# Mutating a minibinder against a DUF427 protein

Our target was a DUF427 domain-containing protein from Aurantimonadaceae.

Target sequence: MSQTPAIRIEPEPRAVQILFHDAVIGSTKRALKLIEGSREPVYYIPREDVEMAFFQDSDRTTTCPHKGEARYWSISAEGYAAENAVWSYEQPKEAARAIAGHLAFYPDKVRIAVAEDR

Starting minibinder: MKEEIYEILERLFKLLDELLKDNKDPQVPDQFDSIYDLYEEDEDNVPEAADYFAEFSDFLRDNVGIEFSEEIERLLAELRRRVREYRRAEAASQ

Co-folded model of the target and the binder:
Amino acid sequence: MSQTPAIRIEPEPRAVQILFHDAVIGSTKRALKLIEGSREPVYYIPREDVEMAFFQDSDRTTTCPHKGEARYWSISAEGYAAENAVWSYEQPKEAARAIAGHLAFYPDKVRIAVAEDR
Amino acid sequence: MKEEIYEILERLFKLLDELLKDNKDPQVPDQFDSIYDLYEEDEDNVPEAADYFAEFSDFLRDNVGIEFSEEIERLLAELRRRVREYRRAEAASQ
Repeated sequence: MSQTPAIRIEPEPRAVQILFHDAVIGSTKRALKLIEGSREPVYYIPREDVEMAFFQDSDRTTTCPHKGEARYWSISAEGYAAENAVWSYEQPKEAARAIAGHLAFYPDKVRIAVAEDR
Repeated sequence: MKEEIYEILERLFKLLDELLKDNKDPQVPDQFDSIYDLYEEDEDNVPEAADYFAEFSDFLRDNVGIEFSEEIERLLAELRRRVREYRRAEAASQ
């Protein structure tokens, strides 16, 4: 096994939307893809491109040795709620510096729609 | 003491690697691999990695909904006990 998988953070030029039931809670052309090893990319959306009014503060935190501490939010919109569906690394470690101020979403709690090339 | 903690972590990682192989939560592999790399990189990181693992195991149980076997639960309890003993011994030597 390699020493440490490199974290790669790449721009996603395609439009990305975050939908919660019928609500569009985020829409951006400035998403970042965080890629670590062979794992599926995780999209990080600039905070200014999401509607924070849908989010409720959460006490949940987790810590990643490579990225730092993640804080969480729940979503409340359209009469529905999803606990701890959103996370962010507010003060990420150096390897993850680019995702500061970006939000990531659980794909089983929201729909993440990326424009397709055809 | 670090050796005992290391051996418990090695066993836990082997058990969890199998338990989590089909998991789709993106936070799971992120934390799993990062903690593994931490203590593999330097044995002086073993107590810190154990602390991260304990937090990660709570996340798995409470947020991801993973059901641990009796063996995993025993190893987690032992891990927490060994880390507490290590920290007490470290503090007493200051």

Every structure and every effect on binding that follows was computed, not measured.

## 1. S34E, I35M, D37E

Our first mutant combined S34E, I35M and D37E, and its predicted effect was unfavorable for binding. On the binder's second helix, Ser34 had hydrogen-bonded to target His66, Ile35 had rested on target Pro65, and Asp37 had touched target Thr4 and His66. The mutant could not be placed reliably. Perhaps the longer side chains crowded the target's Pro65–His66 loop. The starting design remained our template.

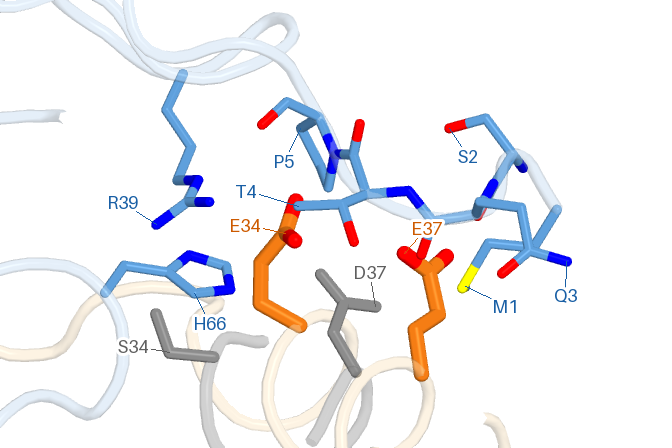
S34E and D37E overlaid on the template's pose near target Thr4, Arg39 and His66, with old side chains gray, new ones orange and target residues blue. Here and below, any dashes link polar atoms that lie close in one sampled model; the text goes by what most predictions agree on, which may be fewer bonds.

## 2. P26W, P29D, D30M

The mutant with P26W, P29D and D30M showed a loss in predicted affinity. Binder Pro26 had lain against target Trp87 and Pro107, binder Pro29 against target Arg39, and binder Asp30 had formed a salt bridge with target Lys67 and a hydrogen bond with target Tyr89. Methionine cannot make that salt bridge, but with three changes and no dependable structure, the cause stayed open.

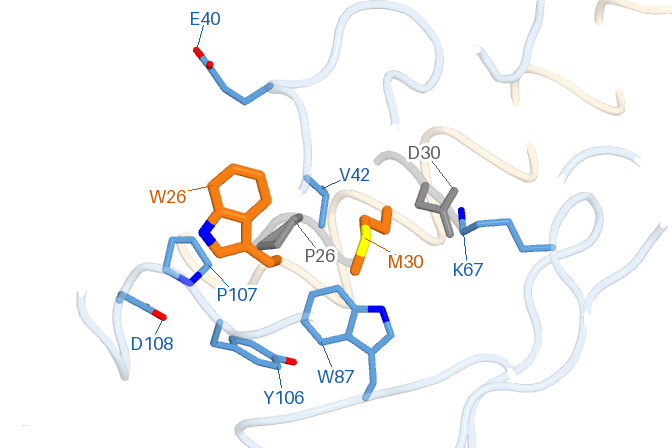
P26W and D30M near target Lys67, Trp87 and Pro107.

## 3. P26V, I35F, E55F

When P26V, I35F and E55F were introduced, the modelled complex was weaker, and its geometry uncertain. The first two altered side chains that had met target Trp87 and Pro65, while Glu55, on the binder's third helix, had only grazed target Thr61 to Thr63. The new rings may have lacked room.

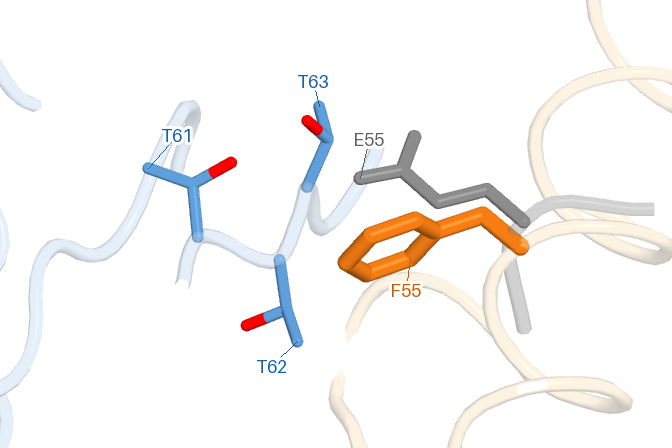
E55F overlaid on the template's pose beside target Thr61, Thr62 and Thr63.

## 4. L38I, Y52E, E55R

Next came L38I, Y52E and E55R, together computed to be unfavorable for binding. Binder Leu38 and Tyr52 had both leaned on target Pro65, with the tyrosine also reaching target Thr63. No clear binding mode emerged. Trading an aromatic ring for a charge beside a nonpolar proline was one plausible cost.

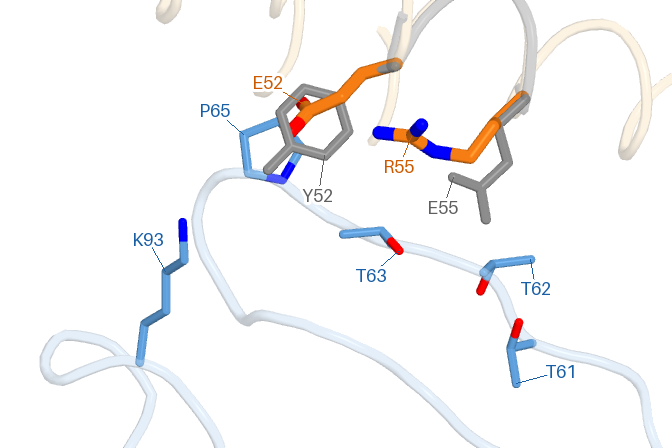
Y52E and E55R overlaid on the template's pose near target Thr63, Pro65 and Lys93.

## 5. S34W

S34W alone lowered the predicted affinity and left the binder's placement in doubt. The small serine had tucked against target Pro65 and His66, hydrogen-bonding to the histidine. Tryptophan, like the earlier glutamate, was probably too large for that spot.

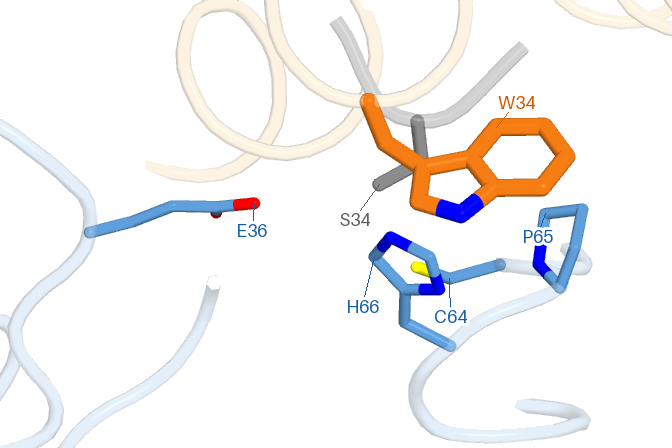
S34W beside target Glu36, Cys64, Pro65 and His66.

## 6. F59V

With F59V, the complex was predicted to be weaker. Phe59, on the binder's third helix, had covered Thr62 on a target strand. Valine presumably could not reach as far, although the model was too uncertain to show it. Our template was still the starting design.

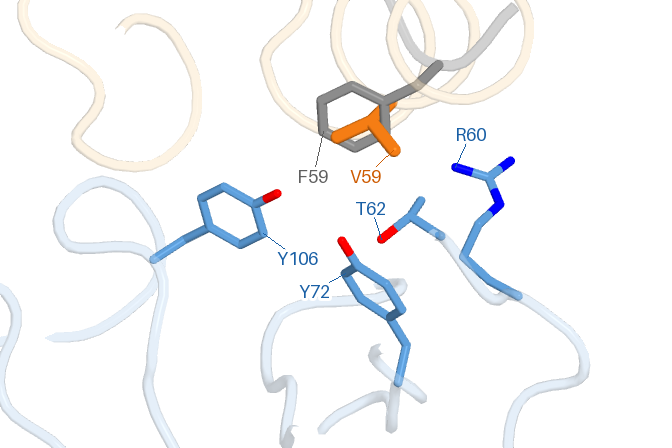
F59V near target Arg60, Thr62 and Tyr72.

## 7. P29H, L38K, E67K

For P29H, L38K and E67K together, the predicted effect was favorable for binding. Binder His29 lay against target Arg39, without the backbone hydrogen bond seen with proline. Binder Lys38 only brushed target Pro65, and binder position 67, in a loop, had no lasting contact before or after.

Elsewhere, binder Gln27 gained a hydrogen bond to target Tyr89 and binder Phe59 reached target Arg60, while binder Pro26 left target Pro107. The new contacts may explain the gain, but no single mutation could take the credit. All three entered the template.

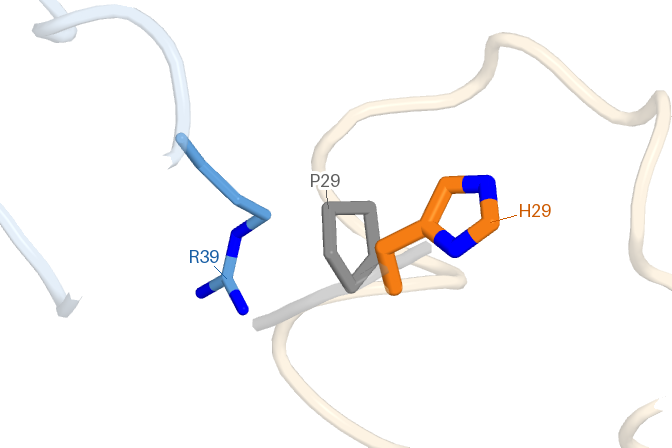
P29H beside target Arg39.

## 8. Q31I

Mutant Q31I gave a gain in predicted affinity. On the second helix, binder Gln31 had touched target Thr62; isoleucine kept that contact and added target Cys64. A compact, branched hydrocarbon apparently suited this strand surface. Target Trp87 also gained packing from binder Pro26 and a hydrogen bond from binder Gln27. Q31I was carried forward.

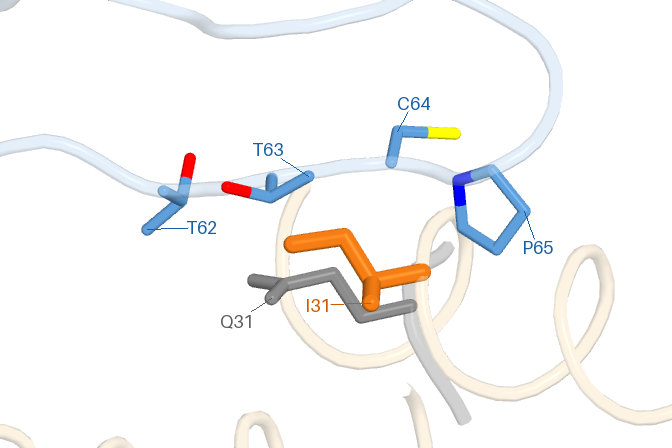
Q31I against target Thr62, Thr63, Cys64 and Pro65.

## 9. I35V

When I35V was introduced, the modelled complex was much weaker, with no trustworthy arrangement of the partners. Binder Ile35 had sat against target Pro65, and valine is just one carbon smaller. Recall that methionine and phenylalanine here had also appeared in losing mutants, though alongside other mutations. The fit seemed to depend on isoleucine's particular shape.

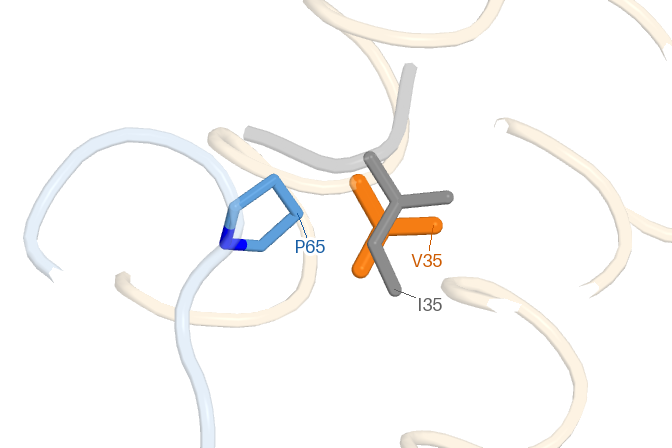
I35V overlaid on the template's pose beside target Pro65.

## 10. I31F

The computed effect of I31F was strongly unfavorable for binding. Binder Ile31 had fitted against target Thr62 and Cys64, whereas this mutant found no convincing position. So hydrophobicity alone was apparently not enough: a rigid ring probably overfilled a space that had accepted glutamine and preferred isoleucine.

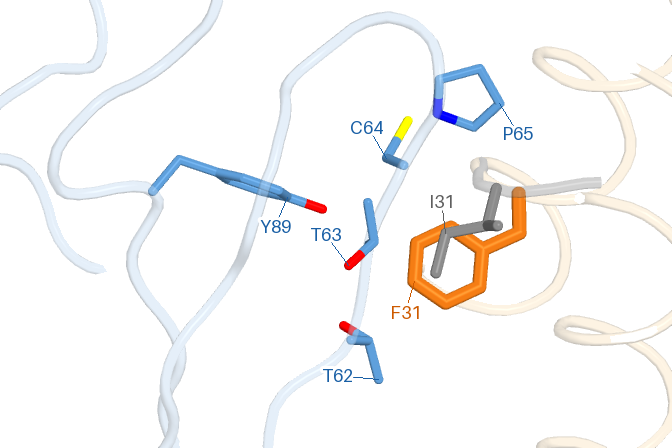
I31F near target Thr62, Cys64 and Tyr89.

## 11. Q27M

Q27M brought a loss in predicted affinity. Binder Gln27 had hydrogen-bonded to target Tyr72, Trp87 and Tyr89. Methionine still touched that tryptophan but made none of those bonds, and binder Pro26 lost its contact with the same ring. Aromatic as this site was, its hydroxyls and indole NH seemed to need a polar partner.

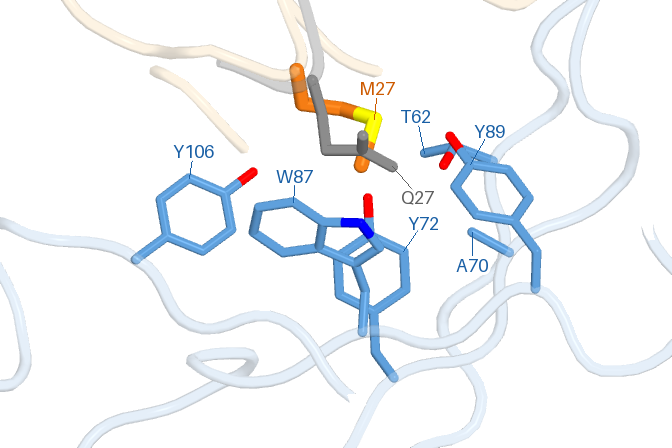
Q27M among target Tyr72, Trp87, Tyr89 and Tyr106.

## 12. K38L

With K38L, which restored the original leucine, the modelled complex was tighter. Where lysine had skimmed target Pro65, leucine settled against it, and binder Ile31 extended its contact to target Thr63. This suggested that the seventh mutant had improved despite its Lys38: a winning combination can carry a costly passenger. Leu38 rejoined the template.

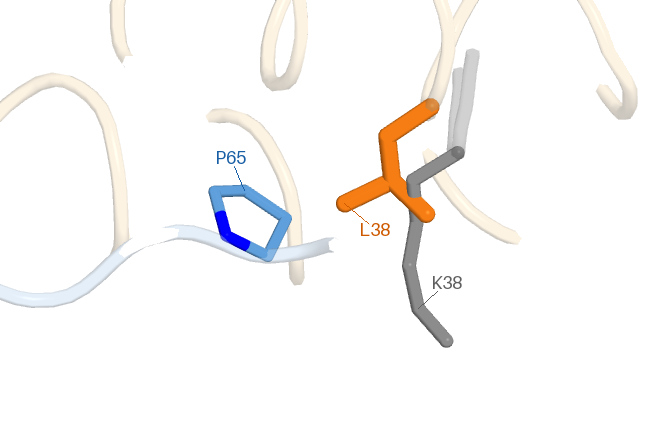
K38L beside target Pro65.

## 13. N23S, D37S, N63G

The combination of N23S, D37S and N63G was predicted to favor binding. Binder position 23, in a loop, had no stable contact either way. Binder Asp37 had pressed on target His66, while serine scarcely reached it or target Thr4. Binder Gly63 kept the backbone hydrogen bond to target Arg60.

Meanwhile, binder His29 gained a hydrogen bond to target Arg39, and binder Ser34 traded packing against target His66 for a hydrogen bond to its backbone. Smaller side chains may have let the helix seat better, but none was tested alone. All three were kept.

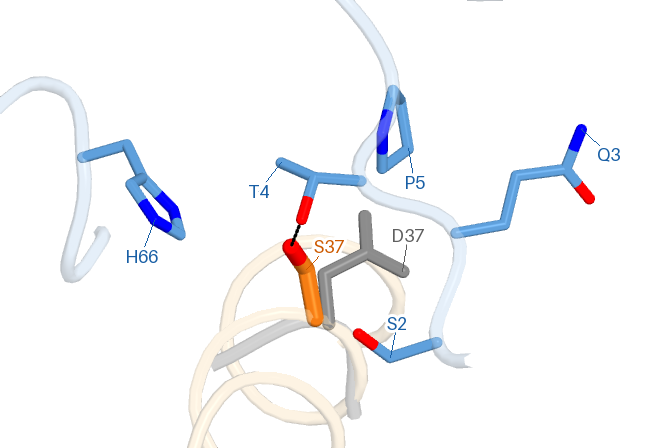
D37S near target Thr4 and His66.

## 14. P26W, D30V, D33Q

The mutant carrying P26W, D30V and D33Q showed a large loss in predicted affinity, and no reliable structure of the complex. Binder Pro26 had nestled against target Trp87 and Tyr106, while binder Asp30 and Asp33 had formed salt bridges with target Lys67 and Arg39, respectively. Removing both charges may have outweighed any relief of repulsion between binder Asp30 and target Glu36. The bulky tryptophan could also have been responsible.

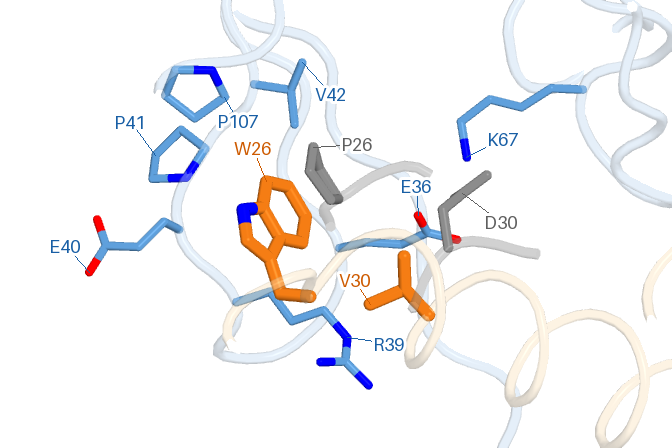
P26W and D30V overlaid on the template's pose near target Glu36, Arg39, Lys67 and Pro107.

## 15. Q27D

When Q27D was introduced, the predicted complex was far weaker. Aspartate hydrogen-bonded to target Tyr72 and Tyr106, but gave up glutamine's bonds to target Trp87 and Tyr89, and its packing on that tryptophan. Binder Asp25 also lost its hydrogen bond to target Tyr106. Polarity alone did not seem sufficient: aspartate was probably too short, and its charge costly to bury.

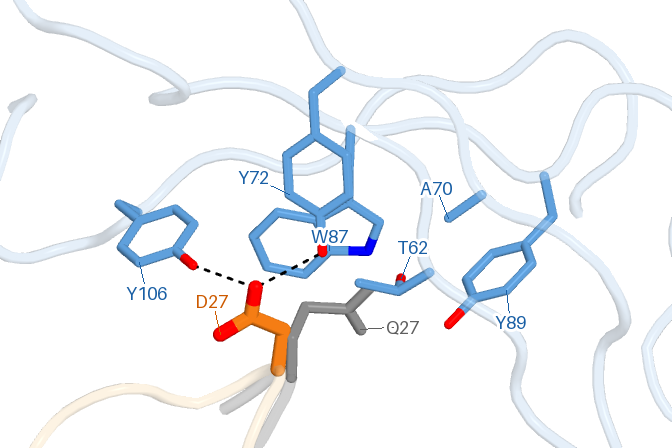
Q27D among target Tyr72, Trp87, Tyr89 and Tyr106.

## 16. L38R

For L38R, the computed effect was strongly unfavorable for binding. Binder Leu38 had offered a nonpolar surface to target Pro65, and the mutant could not be positioned with confidence. Both arginine and lysine thus seemed poorer partners for that ring, although the contacts did not explain why arginine cost so much. The template stayed unchanged.

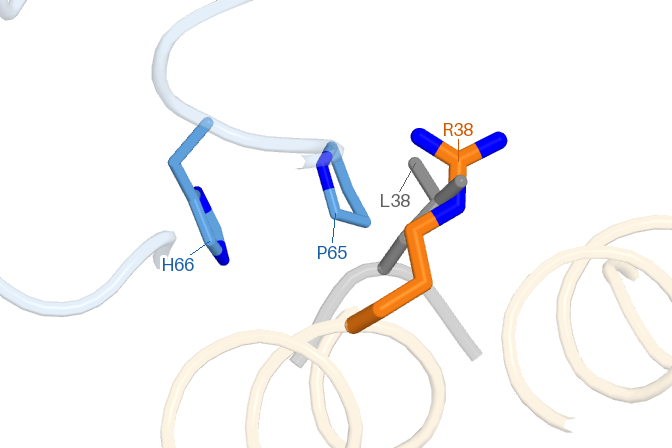
L38R beside target Pro65 and His66.

## What this target wanted

The best design was the thirteenth mutant, carrying N23S, P29H, Q31I, D37S, N63G and E67K. It was predicted to bind far better than the start, with a confidently modelled interface.

Final sequence: MKEEIYEILERLFKLLDELLKDSKDPQVHDIFDSIYSLYEEDEDNVPEAADYFAEFSDFLRDGVGIKFSEEIERLLAELRRRVREYRRAEAASQ

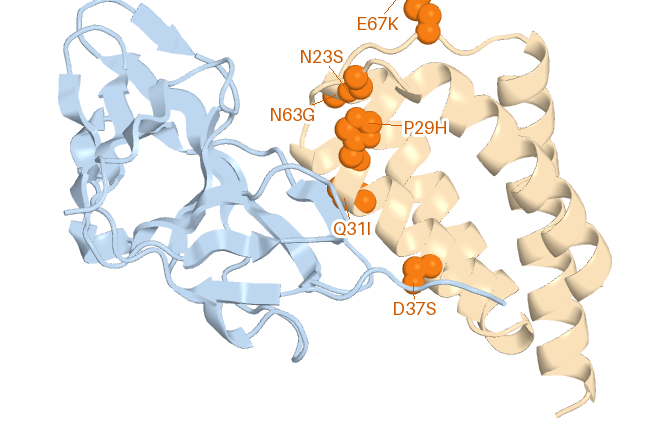
The final complex, with the target pale blue, the binder pale orange and side chains that differ from the start as orange spheres.

So what did the predictions favor? Along the target's stretch from Thr62 to Pro65, they favored closely fitted hydrophobic side chains on the binder: isoleucine at 31 and 35, leucine at 38 and phenylalanine at 59. At target Tyr72, Trp87 and Tyr89, they favored the neutral amide of binder Gln27, and beside target His66, the small, hydrogen-bonding binder Ser34.

The best model also paired binder Asp30 with target Lys67, binder His29 and Asp33 with target Arg39, binder Pro26 with target Trp87, and binder Tyr52 with target Pro65. Those positions were changed only in combinations, so their individual worth was less certain.

The predictions argued against large rings at binder positions 31 and 34, trimming 35 or 59 to valine, a positive charge at 38, and methionine or aspartate at 27.